The starting design is a 124-residue nanobody that sits against loops, strands and a helical surface of methylated-DNA–protein-cysteine methyltransferase, a DNA repair protein. All structures and binding outcomes here come from prediction, not from experiment.

Target: MYYAIFESPIGPILLAGDEEGLKYVNFMKGKKKIEVPDSWVENEEFFREASRQLEAYFAGELKSFDVKLAPEGTEFQKSVWNALKEIPYGETRTYGEIAKNIGNPKASRAVGLANNRNPIAIIVPCHRVIGANGKLTGYASGLDIKEFLLKLEGSC

Starting binder: QVQLQESGGGLVQAGGSLRLSCATSTHISSLTAVAWFRQAPGKEREFVAVLYIVTDSTDYANSVKNRFTISRDNAKNTVYLQMNSLKPEDTAVYYCAADTGPRNMKKPRDIDNWGQGTQVTVSS

A model of the two together, with the target as the first chain:
């Protein structure tokens, strides 16, 4: 497993993955030190393209990512995360709409849990899922980050 | 846009401590990040520390790591730089800088909002 720290305008982001693809994009929140397994090897060059795309995203210049992803999770979680990737830049969806899109229209709460477990922030756009009343609810990285990303995209 | 005013500089002996303050004209919660830079005579302005408001995370230049601490008081619209174990090499004019957008706060050329600076002198 390789990792690198991407320097974003709102703080450092941990990137991790291997030859299968990108597995983690995590905001480093608070004042805690970076904790990665000792077996992981720092390699900025491995993430050069992903970092270039993230830089362009924060600059408002990139609206669609083209990065190989290999998130680990249950088949249900992966179905939710795949549906999230279809939400266009600058748009939002409700948890219920995502549940319908994956063929399980009664699973809105479970969709919310899977959305909250998204290991690949930004690129799998869990920040684009909102409550039915239009309120920002549930985001693993925190509501302040969700609001920032939506404002960057022009959707709130 | 954002007005910044540094204070708390002065003369201190090596090994001593100072706390710098950066008063902001707006609520800290409306900022993306606040950073400290310093400029020694004949040198370029260099990054010292950053507080990222959105993530509540911090980062430091290697030369000040474990000696300096950046913090904030939202009620006073003030960001602090606590400087411990000061060395003569820390002698510089210290500037605070802030942004409301997606700027790289470690690159001074990307930053629009600066204070006027406060002198810190560390005697041996």
């Amino acid at each position: 497993m390789y990792y690198a720290i991407f320097e974003s305008p709102i703080g450092p982001i941990l990137l991790a993955g291997d030859e299968e693809g990108l597995k983690y994009v995590n905001f480093m929140k608070g004042k805690k030190k970076i904790e990665v397994p000792d077996s992981w090897v720092e390699n900025e060059e491995f993430f050069r393209e992903a970092s270039r795309q993230l830089e362009a995203y924060f600059a408002g210049e990139l609206k669609s990512f083209d990065v190989k992803l290999a998130p680990e999770g249950t088949e249900f979680q992966k179905s939710v995360w795949n549906a999230l990737k279809e939400i266009p830049y600058g748009e939002t969806r409700t948890y219920g709409e995502i549940a319908k899109n994956i063929g399980n229209p009664k699973a809105s709460r479970a969709v919310g849990l899977a959305n909250n477990r998204n290991p690949i922030a930004i690129i799998v756009p869990c920040h684009r899922v909102i409550g039915a009343n239009g309120k920002l609810t549930g985001y693993a990285s925190g509501l302040d980050i969700k609001e920032f990303l939506l404002k960057l995209e022009g959707s709130c | 846009q954002v007005q910044l005013q540094e204070s708390g500089g002065g003369l201190v002996q090596a090994g001593g401590s100072l706390r710098l303050s950066c008063a902001t004209s707006t609520h800290i919660s409306s900022l993306t990040a606040v950073a400290w830079f310093r400029q020694a005579p004949g040198k370029e302005r260099e990054f010292v520390a950053v507080l990222y408001i959105v993530t509540d995370s911090t980062d430091y230049a290697n030369s000040v790591k474990n000696r300096f601490t950046i913090s904030r008081d939202n009620a006073k619209n003030t960001v602090y730089l606590q400087m411990n174990s000061l060395k003569p090499e820390d002698t510089a004019v210290y500037y605070c800088a802030a942004d409301t957008g997606p700027r790289n706060m470690k690159k001074p050329r990307d930053i629009d909002n600066w204070g006027q600076g406060t002198q810190v002198t560390v005697s041996s």

Numbering runs sequentially along each chain, with no antibody scheme, and residues are the binder's unless marked as the target's. CDR2 supplies most of the interface. Tyr52 lies on target Pro9, Ile10 and Gly11, and Val54 on target Ile10, Asp144, Ile145 and Phe148. Thr55 hydrogen-bonds to the backbone of target Ile10, and the backbones of Thr55 and Asp56 bond to that of target Gly30. From CDR1, Thr32 meets target Phe148. From CDR3, Pro102 rests on target Pro9 and Leu152, and Lys106 forms a salt bridge with target Glu7. Each mutant is built on, and compared with, the baseline: the best design so far.

Carrying Asp99Phe, the nanobody is predicted to be a weaker binder, so Asp99 stays. Neither side chain makes steady contact from this CDR3 position. Elsewhere some new packing appears, but Val54 leaves target Ile145, Thr58 leaves target Lys31, and Thr55 loses its bond to target Gly30. The bulky ring may shift the loops.

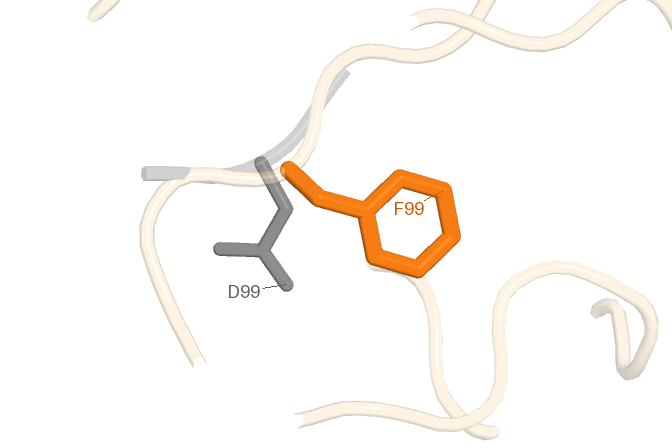
Asp99Phe, with the old binder laid onto the new pose, the old side chain gray and the new orange; target residues, blue in close-ups, are too distant to appear. Each close-up shows one of several predicted models, with close polar atoms joined by dashes; the description keeps to bonds found in a majority of the models.

Together, Tyr52Phe, Thr55Pro and Arg103Asn badly hurt predicted binding and are dropped. No reliable pose emerges. Proline is a plausible cause, since it lacks the hydroxyl and backbone NH that Thr55 offers for hydrogen bonding, but the substitutions cannot be separated.

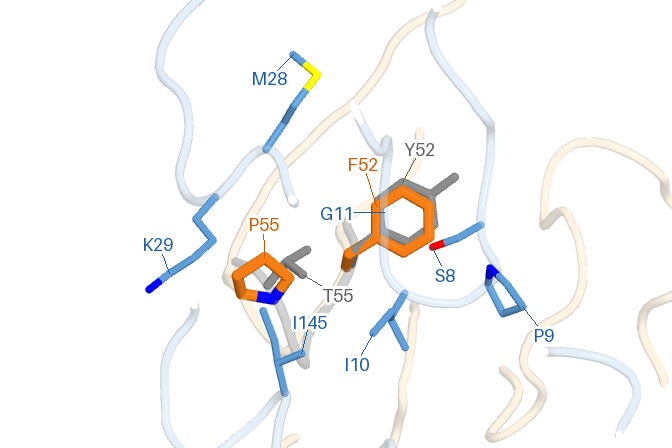
Thr55Pro and Tyr52Phe laid onto the earlier pose, near target Pro9, Ile10, Gly11 and Ile145.

In a word, the prediction for Thr58Val with Asn104Leu is better, and this mutant becomes the baseline. Valine keeps threonine's packing against target Lys31. Asn104 had no steady partner, whereas leucine settles on target Ser8 and Pro9, plausibly burying more nonpolar surface, though either substitution could contribute. In this baseline, Asp56 forms a salt bridge with target Lys31.

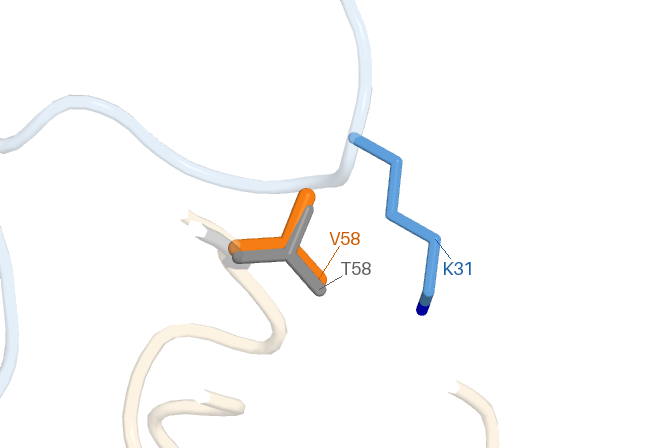
Thr58Val beside target Lys31.

Predicted affinity for the Leu104Met mutant stays about the same, so leucine remains. Methionine covers target Ser8 and Pro9 and also reaches target Glu7. Either hydrophobic chain seems adequate, and the extra reach brings no evident gain.

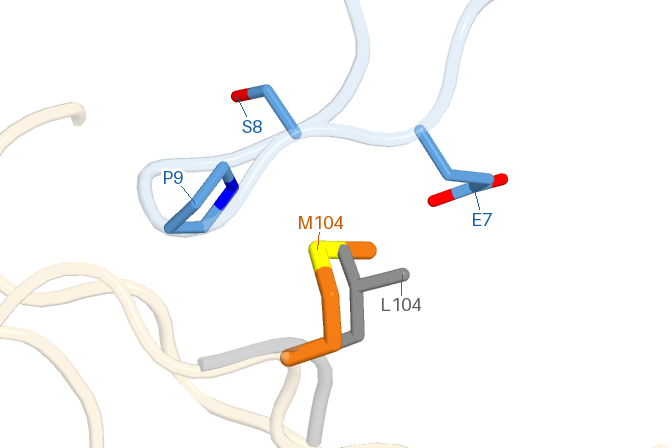
Leu104Met beside target Glu7, Ser8 and Pro9.

The Asp59Pro mutant is modelled to engage the target far less strongly and is set aside. Asp59 sits near target Glu7, so proline removes a likely repulsion, but it only grazes target Pro12. Meanwhile Thr55 loses its bond to target Gly30, and Asp56 and Val58 both release target Lys31. Proline's constrained backbone probably distorts CDR2.

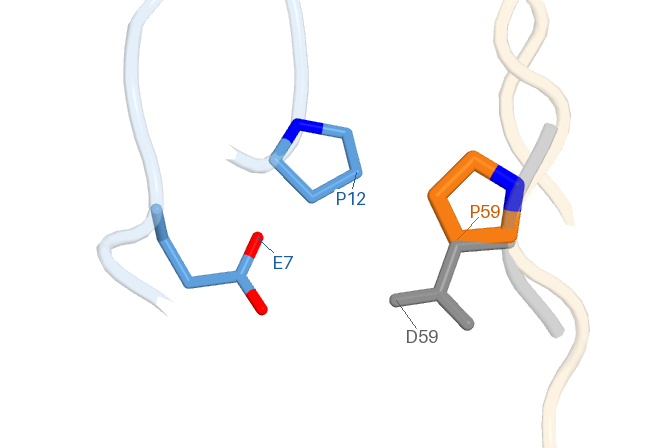
Asp59Pro beside target Glu7 and Pro12.

With Tyr52Phe, Asp99Asn and Pro102Ala, the nanobody is expected to bind more strongly, and all three are carried forward. Phenylalanine covers target Pro9 through Pro12 just as tyrosine did, suggesting that the hydroxyl is dispensable. Position 99 still has no steady contact. Ala102 keeps target Pro9 and adds target Phe148, joining two nonpolar surfaces, but the credit belongs to the group.

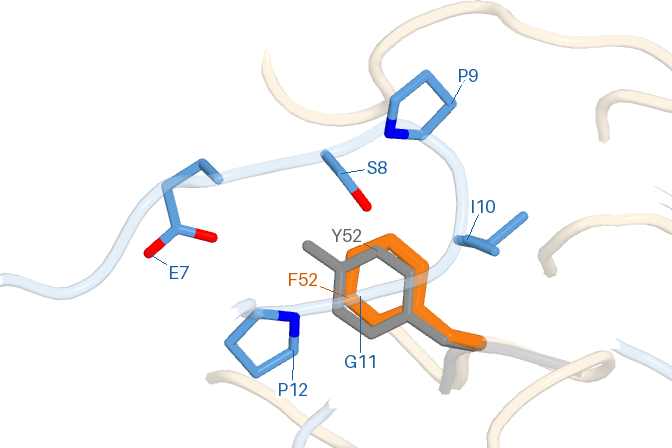
Tyr52Phe against the target stretch from Glu7 to Pro12.

Pairing Thr55Asp with Leu104Tyr greatly harms computed binding, and neither is kept. No trustworthy pose is available to explain why. Thr55 packed against target Ile10 and Ile145, where burying a carboxylate would be costly, and tyrosine may be too large for leucine's place on target Ser8 and Pro9.

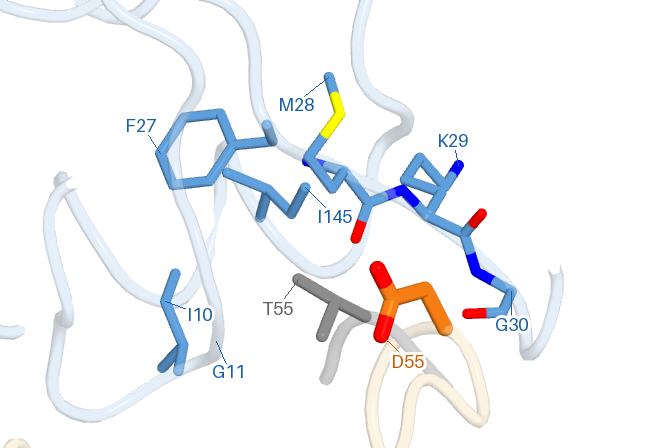
Thr55Asp laid onto the earlier pose, near target Ile10, Gly30 and Ile145.

The computed verdict on Thr32Val is neutral, and threonine stays. The two side chains are nearly the same shape and both lean on target Phe148, so shape appears to matter more here than the hydroxyl.

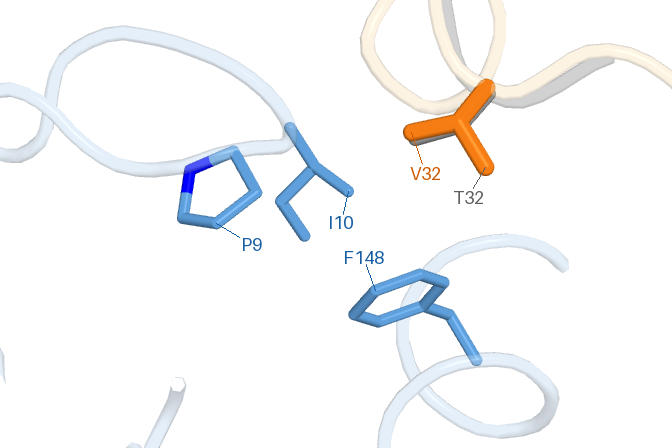
Thr32Val near target Pro9, Ile10 and Phe148.

For Thr32Asn, predicted affinity falls steeply, leaving the baseline unchanged. Threonine's packing on target Phe148 gives way to faint contact with that ring and target Pro9. A polar amide without a beta branch probably fits less well than threonine or valine.

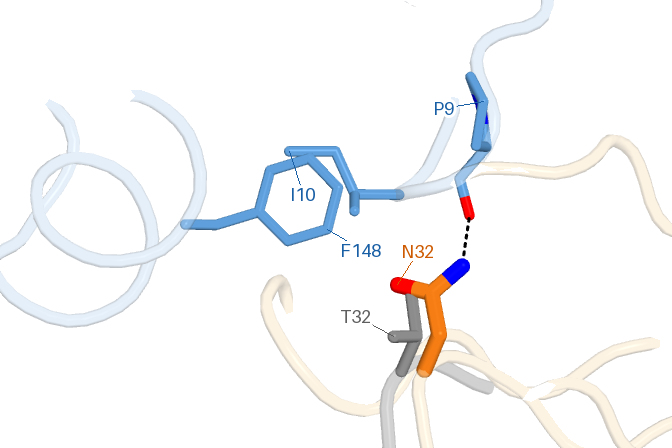
Thr32Asn near target Pro9, Ile10 and Phe148.

The Met105Ile mutant is predicted to engage the target more strongly and becomes the baseline. Neither residue touches the target steadily, so direct contact does not explain the gain. Thr32 now also packs against target Ile10, which may reflect an indirect effect of CDR3 on how the loops sit.

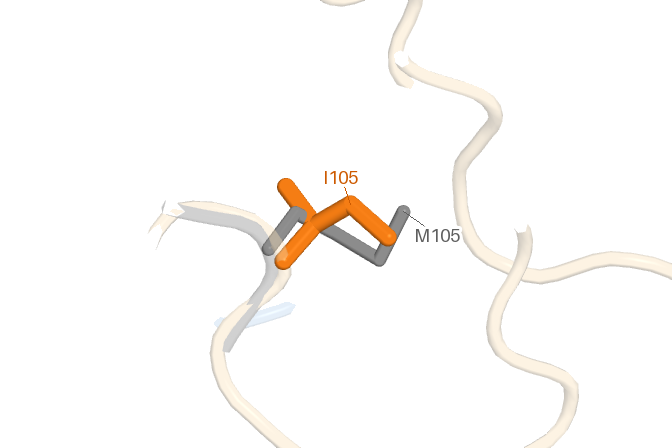
Met105Ile, with no target residue close enough to draw.

Carrying Asp56Gly and Arg103Tyr, the nanobody is expected to be a much weaker binder, and both are discarded. Glycine gives up the salt bridge to target Lys31 and merely brushes target Gly30. Tyr103, like arginine, hardly reaches target Pro9. Ser57 gains a hydrogen bond to the backbone of target Met28, while Ala102 loses target Phe148. The missing charge pair is a likely contributor.

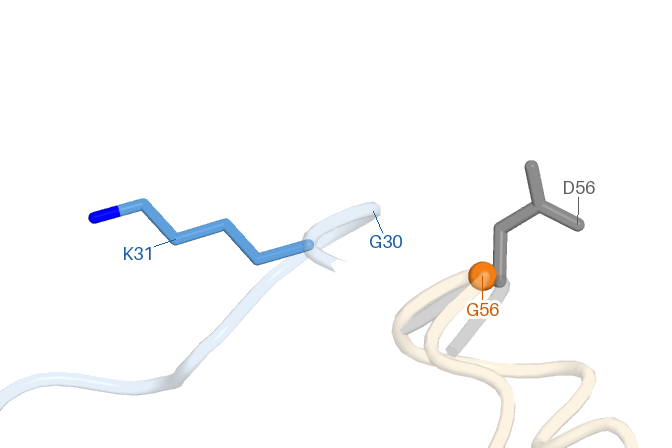
Asp56Gly beside target Gly30 and Lys31.

On its own, Arg103Met hurts predicted binding, so arginine stays. Both side chains only skim target Pro9, yet Ala102 again comes away from target Phe148. Arginine may help position its neighbour.

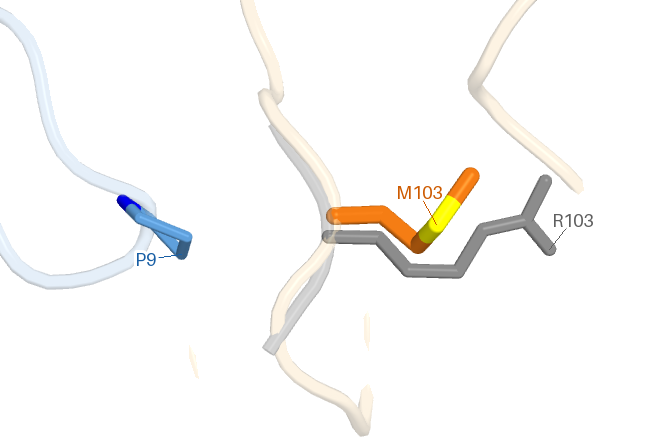
Arg103Met near target Pro9.

For Asp56Tyr, Gly101Val and Ala102Val together, the prediction is far worse, and the baseline holds. Tyr56 trades the salt bridge for glancing contact with target Gly30 and Asp144, and Val101 loses glycine's light touch on target Pro9 and Phe148. Val102 adds target Phe58 to alanine's contacts, but Thr32 loses target Phe148. The new packing apparently cannot offset these losses.

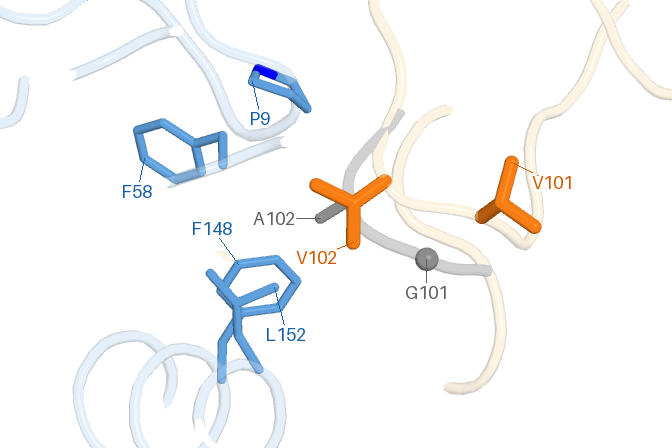
Ala102Val and Gly101Val near target Pro9, Phe58, Phe148 and Leu152.

Predicted affinity for the mutant with Asp56Asn, Ser57Gly and Gly101Pro drops sharply, and none is retained. Neutral asparagine cannot keep the salt bridge, and the light contacts at positions 57 and 101 fade. Thr32 and Ala102 both leave target Phe148, and Leu104 exchanges target Pro9 for target Glu7. Altered backbone flexibility in two loops may reseat the binder.

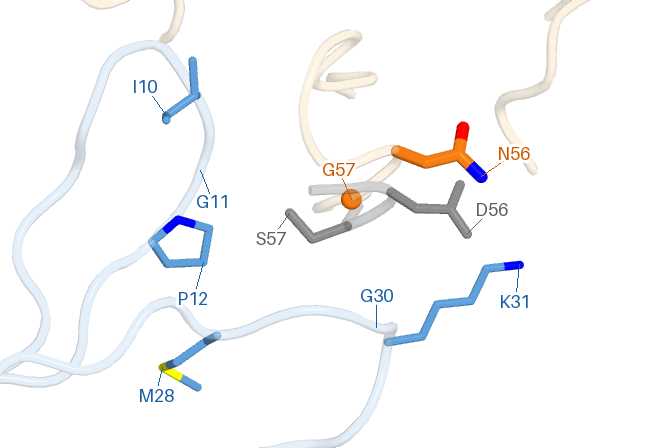
Ser57Gly and Asp56Asn near target Pro12, Met28, Gly30 and Lys31.

The mutant combining Phe52Ser and Asp56Glu is modelled to bind far less strongly and is not kept. Its pose is too uncertain to read. Serine removes the ring that covered target Pro9 through Pro12, a likely cost. Glutamate keeps the charge that paired with target Lys31, though its extra length could also matter.

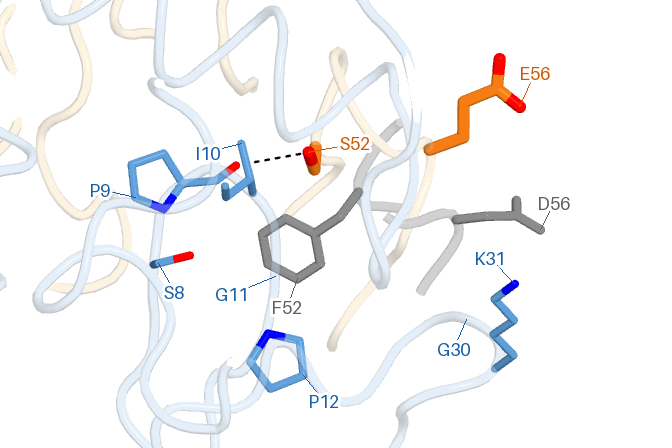
Phe52Ser and Asp56Glu near target Ser8 through Pro12, Gly30 and Lys31.

With Thr32Ile and Ala102Tyr, the nanobody is predicted to be much weaker, and the baseline stands. Ile32 keeps target Phe148 but loses target Ile10. Tyr102 also keeps target Phe148, while trading target Pro9 for target Leu152. The larger side chains may lift the binder away from the target loop.

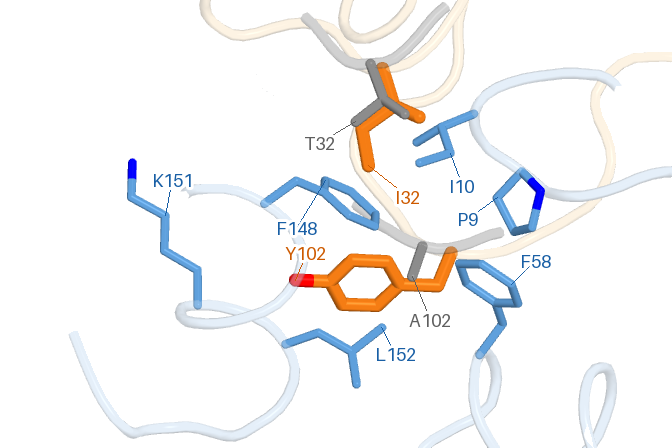
Ala102Tyr and Thr32Ile near target Pro9, Ile10, Phe148 and Leu152.

The best design overall carries Tyr52Phe, Thr58Val, Asp99Asn, Pro102Ala, Asn104Leu and Met105Ile. It is predicted to bind far better than the start, with a confidently modelled interface.

Final binder: QVQLQESGGGLVQAGGSLRLSCATSTHISSLTAVAWFRQAPGKEREFVAVLFIVTDSVDYANSVKNRFTISRDNAKNTVYLQMNSLKPEDTAVYYCAANTGARLIKKPRDIDNWGQGTQVTVSS

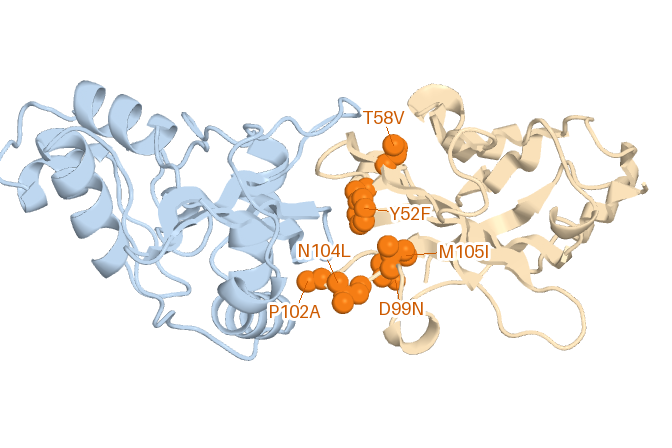
The final complex, with the target pale blue, the binder pale orange and the substituted side chains as orange spheres.

The predictions favor a binder that holds the target stretch from Ser8 to Pro12 together with the helical face around target Ile145 and Phe148. That means an aromatic ring at binder position 52, valine at 54, hydrogen-bonding threonine at 55, a compact beta-branched residue at 32, a small one at 102, and leucine or methionine at 104. Asp56 and Lys106 complement target Lys31 and Glu7, while Arg103 and Ile105 seem to help indirectly.

The predictions disfavor proline at 59, asparagine at 32, phenylalanine at 99 and methionine at 103. Replacing Thr55 or Asp56, removing the ring at 52, or enlarging Gly101 or Ala102 also looks costly, although those substitutions appear only in combination with others.